The target was a metal-sensitive transcriptional repressor from Gammaproteobacteria, and the sequence used may represent one domain of the protein. Its binding site lay almost entirely on helices and presented a mixture of nonpolar and charged side chains.

Target sequence: MTTDWDKKRKGLISRLRRVEGQLRGIQKMMEEEQDCERVAQQLSAARKALDKTFFETMACAMQQELAKADGEDPAMQSSAKRDEQIQHITALLTKYG

Starting minibinder, 63 residues: SAPTPSQRELGRLLRKNDARVRRNIAEARASGLGSGNPEEDEAEDAEILSTIAYTYRVYVDPQ

The two are predicted to dock like this:
Amino acid sequence: MTTDWDKKRKGLISRLRRVEGQLRGIQKMMEEEQDCERVAQQLSAARKALDKTFFETMACAMQQELAKADGEDPAMQSSAKRDEQIQHITALLTKYG
Amino acid sequence: SAPTPSQRELGRLLRKNDARVRRNIAEARASGLGSGNPEEDEAEDAEILSTIAYTYRVYVDPQ
């Protein structure tokens, strides 16, 4: 693992804490407000922030797969290994992306 | 050489996710609901997009 992941982890946790606060504020609005449009606007903002966290996590997963391709023996860059890596990233993007 | 079906599918998914990221960036900027640190947001956005682009180059359109 590279030191890039340690920086990424701290940033991801910080963003998640911000989303957590947004969600708490939305809960309070729902308890105090009946206006669905105002709640939806705040939910949309929280959803966009969470989407960014997801994209950062997906990028990290792709970076980890890329590191396997770069740091390994040329023989480990076989056609079968490359296809396995393609399939792994494809599955990641299909299931979660 | 021509991309394989697997490379074409990954390429399609990478392009789809590139578009989703760019839309997220634009919508966040329009709504003014960033992290509170625009420089940090821009650096993070750039890294996500560059990772997608580099993944494409490595696996879909290799040199």

The binder met this site with two helices and the loop between them. Helix 1 placed leucines against target Ile86, Ile89 and Leu93, then ran past target Phe55 toward Lys48. Helix 2 began with acidic residues facing target Lys8, Arg15 and Lys52, and continued across target Met62 and Leu66. Each design was made from the best one so far, called the incumbent, and compared with it. All structures and outcomes here reflect a computed view of the interface, not a laboratory measurement.

The first design carried Ala28→Thr, and it was predicted to bind more strongly than the starting binder. Alanine at this helix 1 position had no consistent contact with the target, and threonine only grazed target Lys48. Farther away, binder Leu14 gained contact with target Met62. These small changes did not clearly explain the improvement. Thr28 was carried forward.

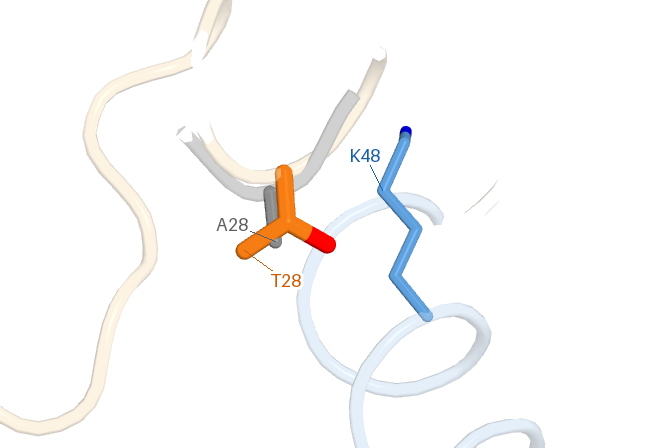
Ala28→Thr is shown near target Lys48, with the old side chain in gray, the new one in orange and the target residue in blue. Dashes in these pictures mark polar contacts in a single prediction; the description keeps to bonds found in a majority of the models.

With Asn17→Met, the modelled interaction gained strength over the incumbent. The asparagine, in the middle of helix 1, had rested against target Leu93, whereas methionine reached target Phe55, Met58 and Met62. A flexible, nonpolar side chain probably suited this hydrophobic patch better than an amide, which is costly to remove from water. Binder Arg20 lost its hydrogen bond to the backbone of target Gly97, evidently an affordable loss. The binder with Thr28 and Met17 became the incumbent.

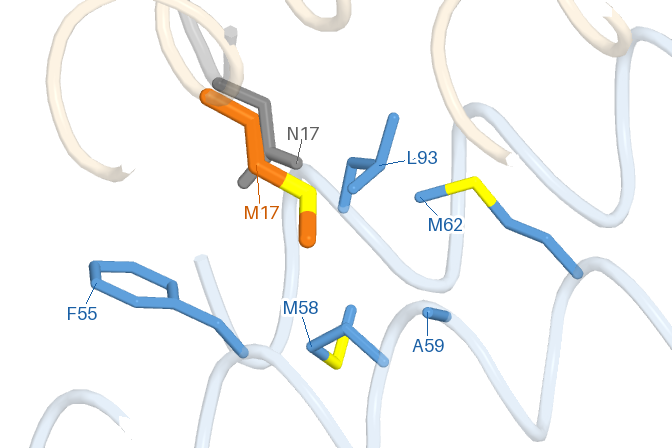
Asn17→Met is shown among target Phe55, Met58, Met62 and Leu93.

When Asn24→Ser was introduced, the predicted complex was weaker. From helix 1, asparagine had formed a hydrogen bond to the backbone of target Lys48 while lying against target Phe55. Serine kept only the Phe55 contact, probably being too short to do both jobs. A new hydrogen bond from binder Ser31 to target Lys48 apparently did not compensate, and Asn24 was retained.

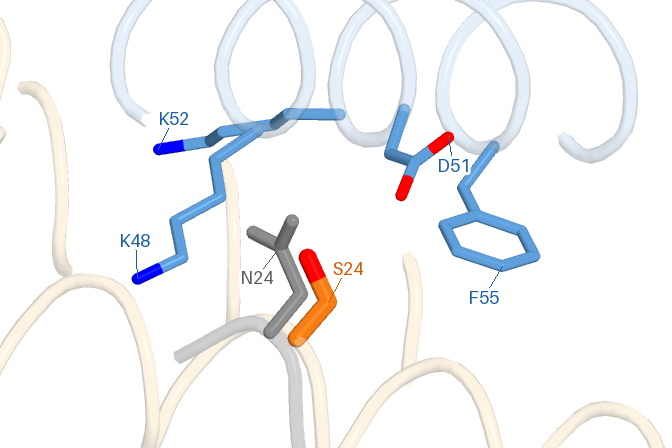
Asn24→Ser is shown with target Lys48, Asp51, Lys52 and Phe55.

For Thr28→Val, the computed consequence was a loss of binding. Valine resembles threonine in shape, with a methyl in place of the hydroxyl, and it too only brushed target Lys48. Since threonine had outperformed both alanine and valine, its hydroxyl may have mattered, although no direct contact showed how. Thr28 stayed.

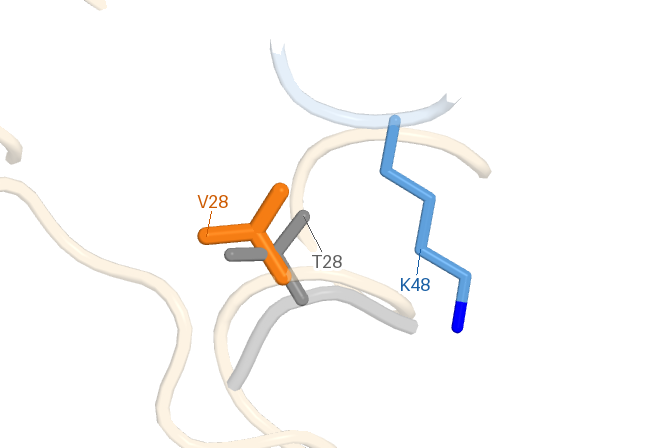
Thr28→Val is shown beside target Lys48.

The complex formed by the binder bearing Leu14→Gln and Tyr54→Phe was predicted to be far looser than the incumbent's. In helix 1, Leu14 had lain against target Met62 and Leu93, but glutamine scarcely reached Leu93, and nearby binder Met17 lost its contacts with target Met58 and Met62. In helix 2, Phe54 preserved the tyrosine's contact with target Leu66. A polar amide disrupting the hydrophobic cluster was thus the likelier cause, though neither substitution was tested alone. Both were discarded.

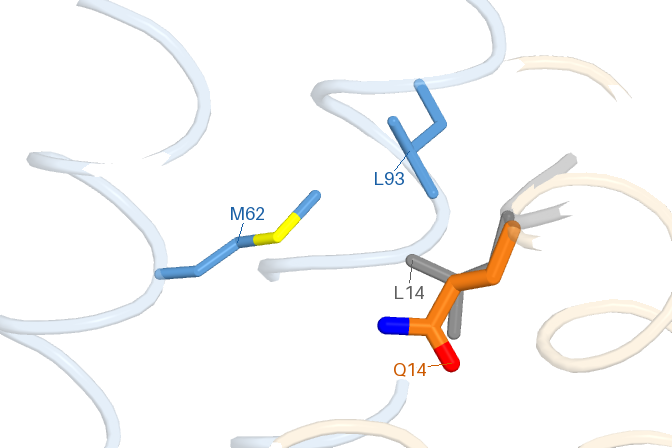
Leu14→Gln is shown with target Met62 and Leu93.

The Asn24→His variant seemed, in the prediction, to bind about as strongly as the incumbent. Histidine gave up the backbone hydrogen bond but laid its ring against target Lys48 and Lys52 as well as Phe55. This broader contact may have replaced the lost bond in a way that serine could not. With no advantage to histidine, Asn24 remained.

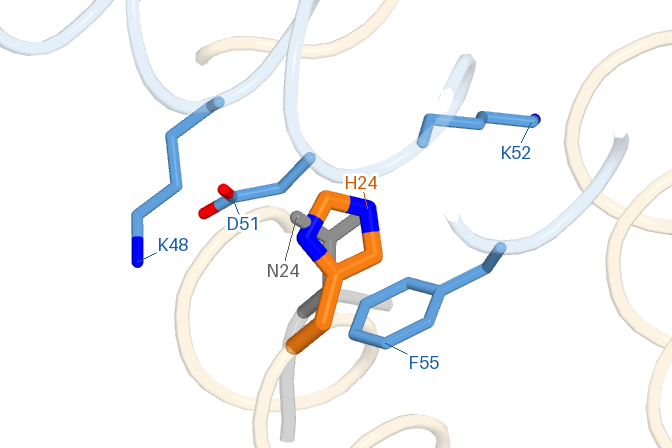
Asn24→His is shown among target Lys48, Asp51, Lys52 and Phe55.

With Leu10→His and Tyr59→Ala together, the modelled interaction lost strength. Histidine, early in helix 1, kept the leucine's contacts with target Ile86 and Ile89 and added a hydrogen bond to target Thr90. At the end of helix 2, tyrosine had touched target Leu66, Gln85, Ile86 and Ile89 and formed a hydrogen bond to Gln85, whereas alanine reached only Ile86. The cost could have come from removing the ring, from placing a polar histidine against nonpolar residues, or from both. Neither was kept.

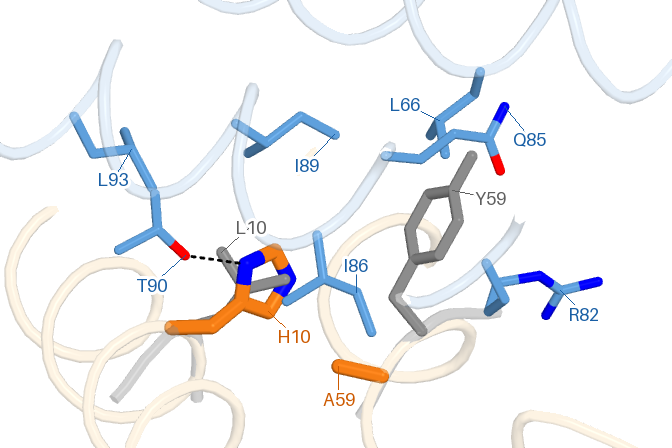
Leu10→His and Tyr59→Ala are shown with target Leu66, Gln85, Ile86, Ile89 and Thr90.

When Arg20→Ala was introduced, predicted binding was essentially unchanged. Alanine still met target Phe55 from helix 1, which suggested that the arginine's long chain and charge added little. Its hydrogen bond to target Gly97 was already absent from the incumbent, which kept its place.

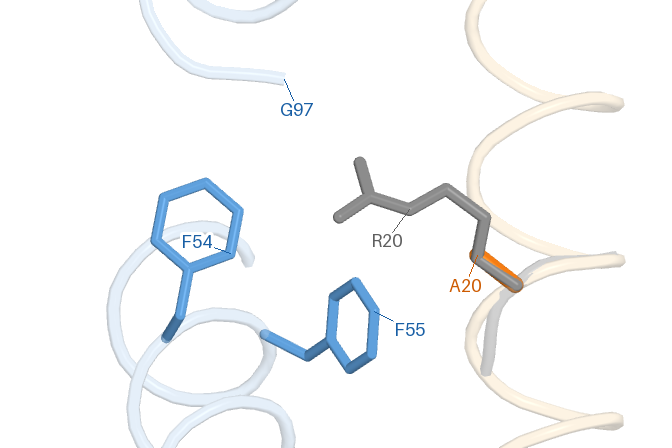
Arg20→Ala is shown near target Phe54, Phe55 and Gly97.

The substitution Asn24→Glu brought a loss in computed affinity. Like serine, glutamate kept contact with target Phe55 but lacked the hydrogen bond to the target Lys48 backbone. Its carboxylate cannot donate such a bond, and it made none of the histidine's additional contacts. The position therefore appeared to need either that bond or wider packing in its place, and asparagine was again retained.

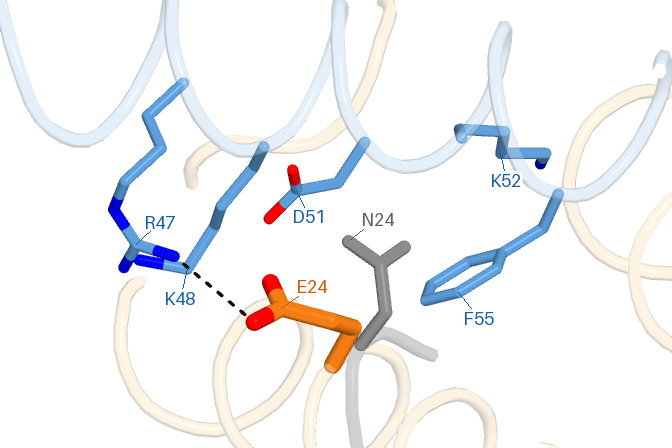
Asn24→Glu is shown with target Arg47, Lys48, Asp51, Lys52 and Phe55.

The complex containing Ser6→Asp and Tyr59→Phe was expected to be about as tight as the incumbent's. Near the start of helix 1, serine and aspartate both merely skimmed the target around Ile86 and Thr90. Phenylalanine reproduced the tyrosine's packing without the hydrogen bond to target Gln85. That bond seemed dispensable, unless the two substitutions had offsetting effects. Neither was adopted.

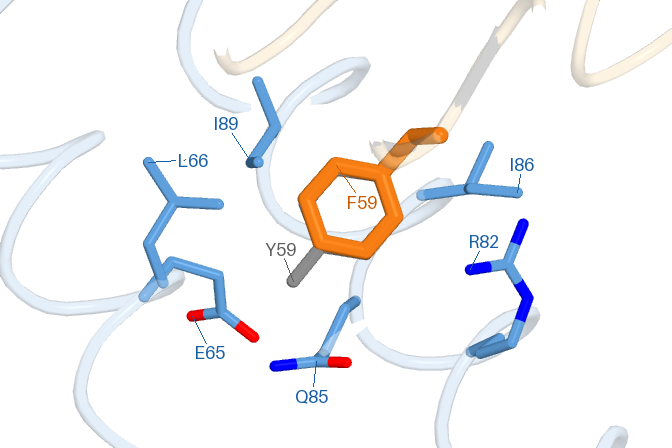
Tyr59→Phe is shown among target Leu66, Gln85, Ile86 and Ile89.

The Glu9→Asp variant was predicted to bind about as well as the incumbent. Glutamate in helix 1 had made only glancing contact with target Thr90, and the shorter aspartate had no persistent partner. There was presumably little to lose here, and Glu9 stayed.

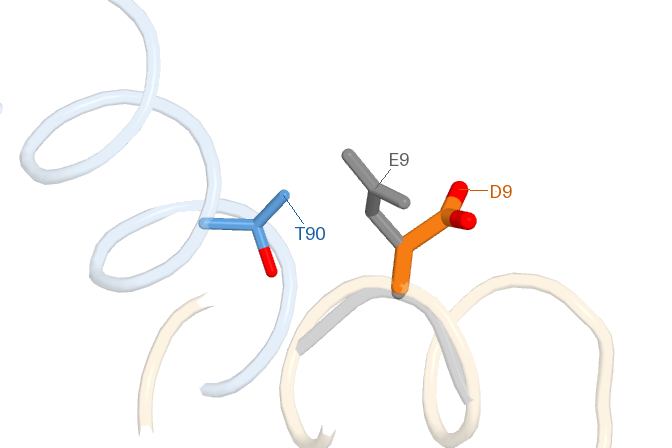
Glu9→Asp is shown near target Thr90.

With Glu27→Asp, the modelled interaction kept its strength. Both acidic side chains lay against target Lys48 from the far end of helix 1, so shortening the residue by a methylene group preserved its charge and its contact. The incumbent was unchanged.

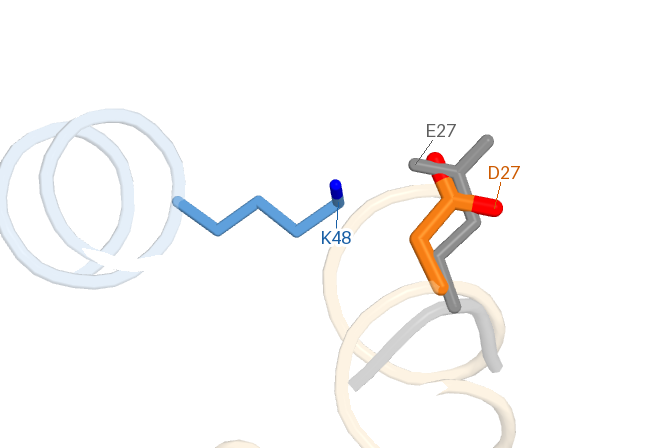
Glu27→Asp is shown beside target Lys48.

When Asp41→Tyr and Thr55→Val were introduced into helix 2, the predicted complex was about as stable as before. Position 41 exchanged a salt bridge with target Lys52 for packing and a backbone hydrogen bond with the same residue. Valine kept the threonine's contact with target Met62 and added target Ile89, while binder Thr51 lost touch with Met62. Gains and losses may have cancelled, and the pair was not carried forward.

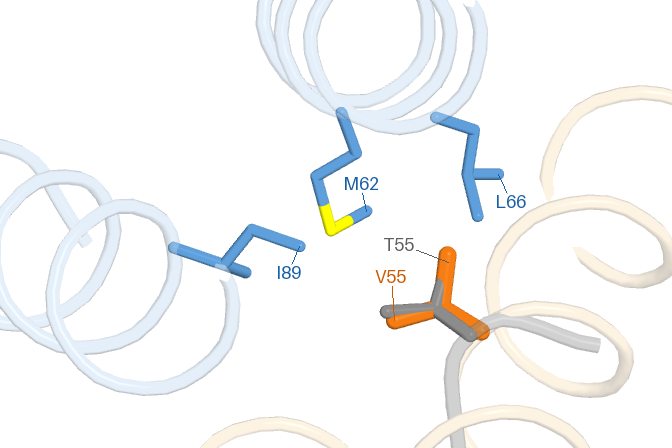
Thr55→Val is shown with target Met62, Leu66 and Ile89.

The substitution Tyr59→Glu made no appreciable difference to computed binding. Glutamate lost the contacts with target Gln85 and Ile89 but still lay against target Leu66 and Ile86, presumably through its methylene groups. An aromatic ring thus appeared unnecessary at this position, although Tyr59 remained in the incumbent.

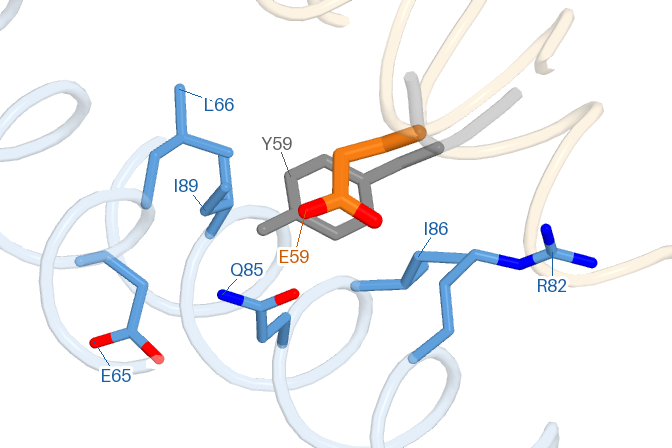
Tyr59→Glu is shown among target Leu66, Arg82, Gln85, Ile86 and Ile89.

The complex formed by the binder bearing Leu33→Glu and Tyr59→Leu was predicted to be tighter. In the loop, glutamate kept the leucine's contact with target Ala45 and added a salt bridge to target Lys48. Binder Leu59 retained packing with target Leu66, Gln85 and Ile86 and gained Arg82, while giving up Ile89 and the hydrogen bond to Gln85. Binder Asp41 also acquired a backbone hydrogen bond with target Lys52. The new charge pair and the leucine's fit were both plausible causes, and their effects could not be separated. Both substitutions joined Met17 and Thr28 in the new incumbent.

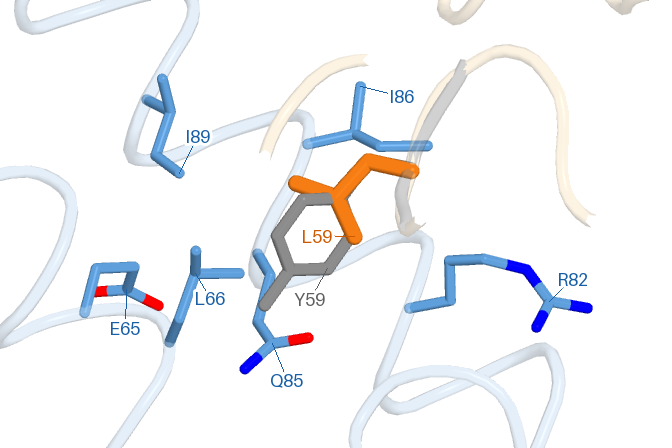
Tyr59→Leu is shown with target Leu66, Arg82, Gln85, Ile86 and Ile89.

The variant with Ile48→Lys and Ile52→Phe, both in helix 2, was predicted to bind less strongly than this incumbent. Binder Ile48 had rested on target Phe55 and Glu56. The lysine kept those contacts and formed a salt bridge with Glu56, but also brought its positive charge close to target Lys52. Phenylalanine pressed against target Ala59 and Met62, where isoleucine had only grazed Met62, and binder Met17 lost its own contact with that methionine. Charge repulsion, crowding or both may have outweighed the added contacts, and the isoleucines stayed.

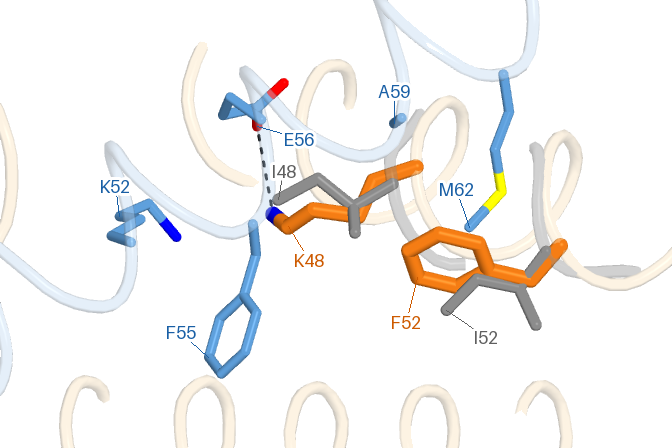
Ile48→Lys and Ile52→Phe are shown with target Lys52, Phe55, Glu56, Ala59 and Met62.

With Thr55→Met and Leu59→His, the modelled interaction lost strength. Methionine added target Gln63 to the threonine's contacts with target Met62 and Leu66. Histidine kept target Gln85 and Ile86 but lost Leu66 and Arg82. The Ala59 design had likewise lost Leu66 and fared worse, hinting that this contact mattered, although each design carried a second substitution. The pair was set aside.

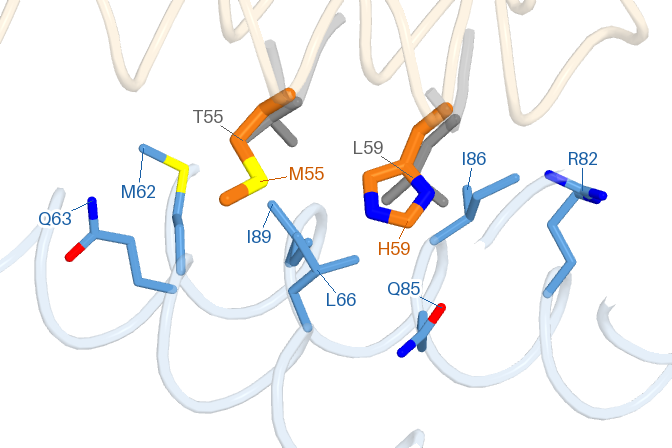
Thr55→Met and Leu59→His are shown with target Met62, Gln63, Leu66, Arg82, Gln85 and Ile86.

When Glu33→Asp was introduced, the predicted complex was about equally tight. The shorter loop residue still touched target Ala45 and formed the salt bridge with target Lys48, against which it now also rested. Either acid appeared to serve, and Glu33 was retained.

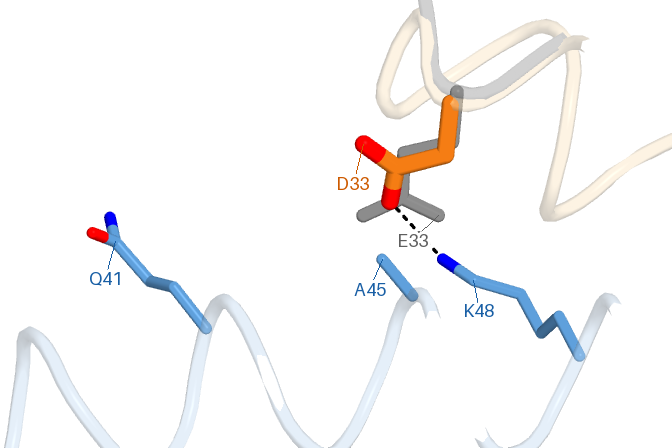
Glu33→Asp is shown near target Gln41, Ala45 and Lys48.

For Lys16→Ile, the computed consequence was no real change in binding. The helix 1 lysine had only brushed target Gly97, and isoleucine made no lasting contact. A nonpolar side chain presumably offered little where it had no target surface to cover, and the incumbent stood.

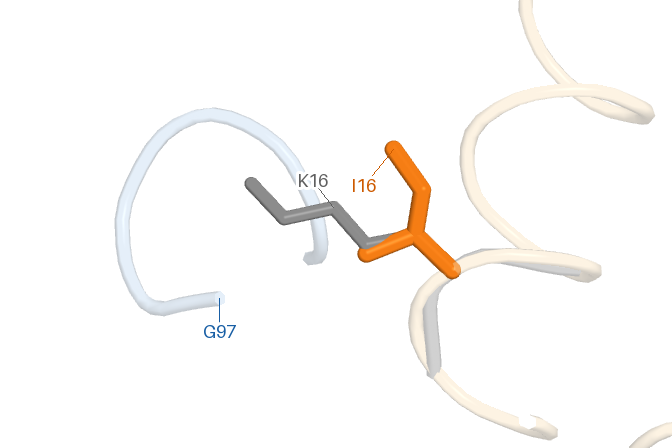
Lys16→Ile is shown near target Gly97.

The best design overall combined Asn17→Met, Ala28→Thr, Leu33→Glu and Tyr59→Leu. It was predicted to bind far more strongly than the starting binder, and its interface was modelled with confidence.

Final sequence: SAPTPSQRELGRLLRKMDARVRRNIAETRASGEGSGNPEEDEAEDAEILSTIAYTYRVLVDPQ

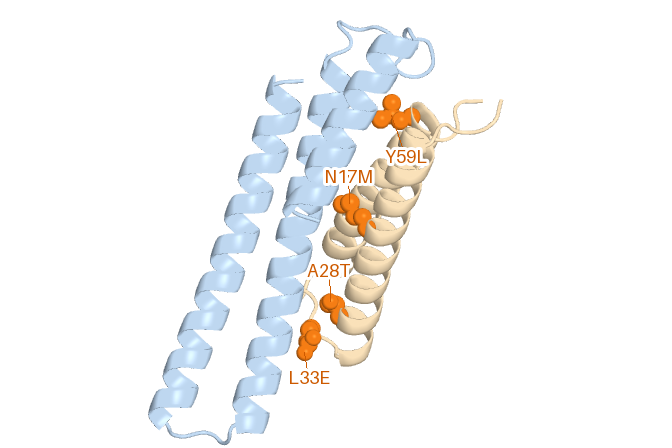
The whole final complex is shown with the target in pale blue, the binder in pale orange and the side chains that differ from the start as orange spheres.

Against this target, the predictions favored a continuous nonpolar face. Binder Leu10, Leu13 and Leu14 covered the target surface from Ile86 to Leu93, while binder Met17, Val21 and Ile48 gathered around target Phe55, with Met17 also reaching target Met62. Binder Thr51, Tyr54 and Thr55 extended that face toward target Leu66. Binder position 59 accepted varied side chains that reached both target Leu66 and Ile86, with leucine in the best design.

In the polar region, the predictions favored asparagine or histidine at binder position 24 and threonine at 28. The best design also placed an acid at 33 opposite target Lys48, and acids along helix 2 opposite target Lys8, Arg15 and Lys52. Binder positions 9, 16, 20 and 27 tolerated the substitutions tried. The choices to avoid were asparagine at 17, serine or glutamate at 24, and alanine or valine at 28. With less certainty, because the evidence came from paired substitutions, the predictions also disfavored polar or charged residues at 10, 14 and 48, added bulk at 52 and 55, and alanine or histidine at 59.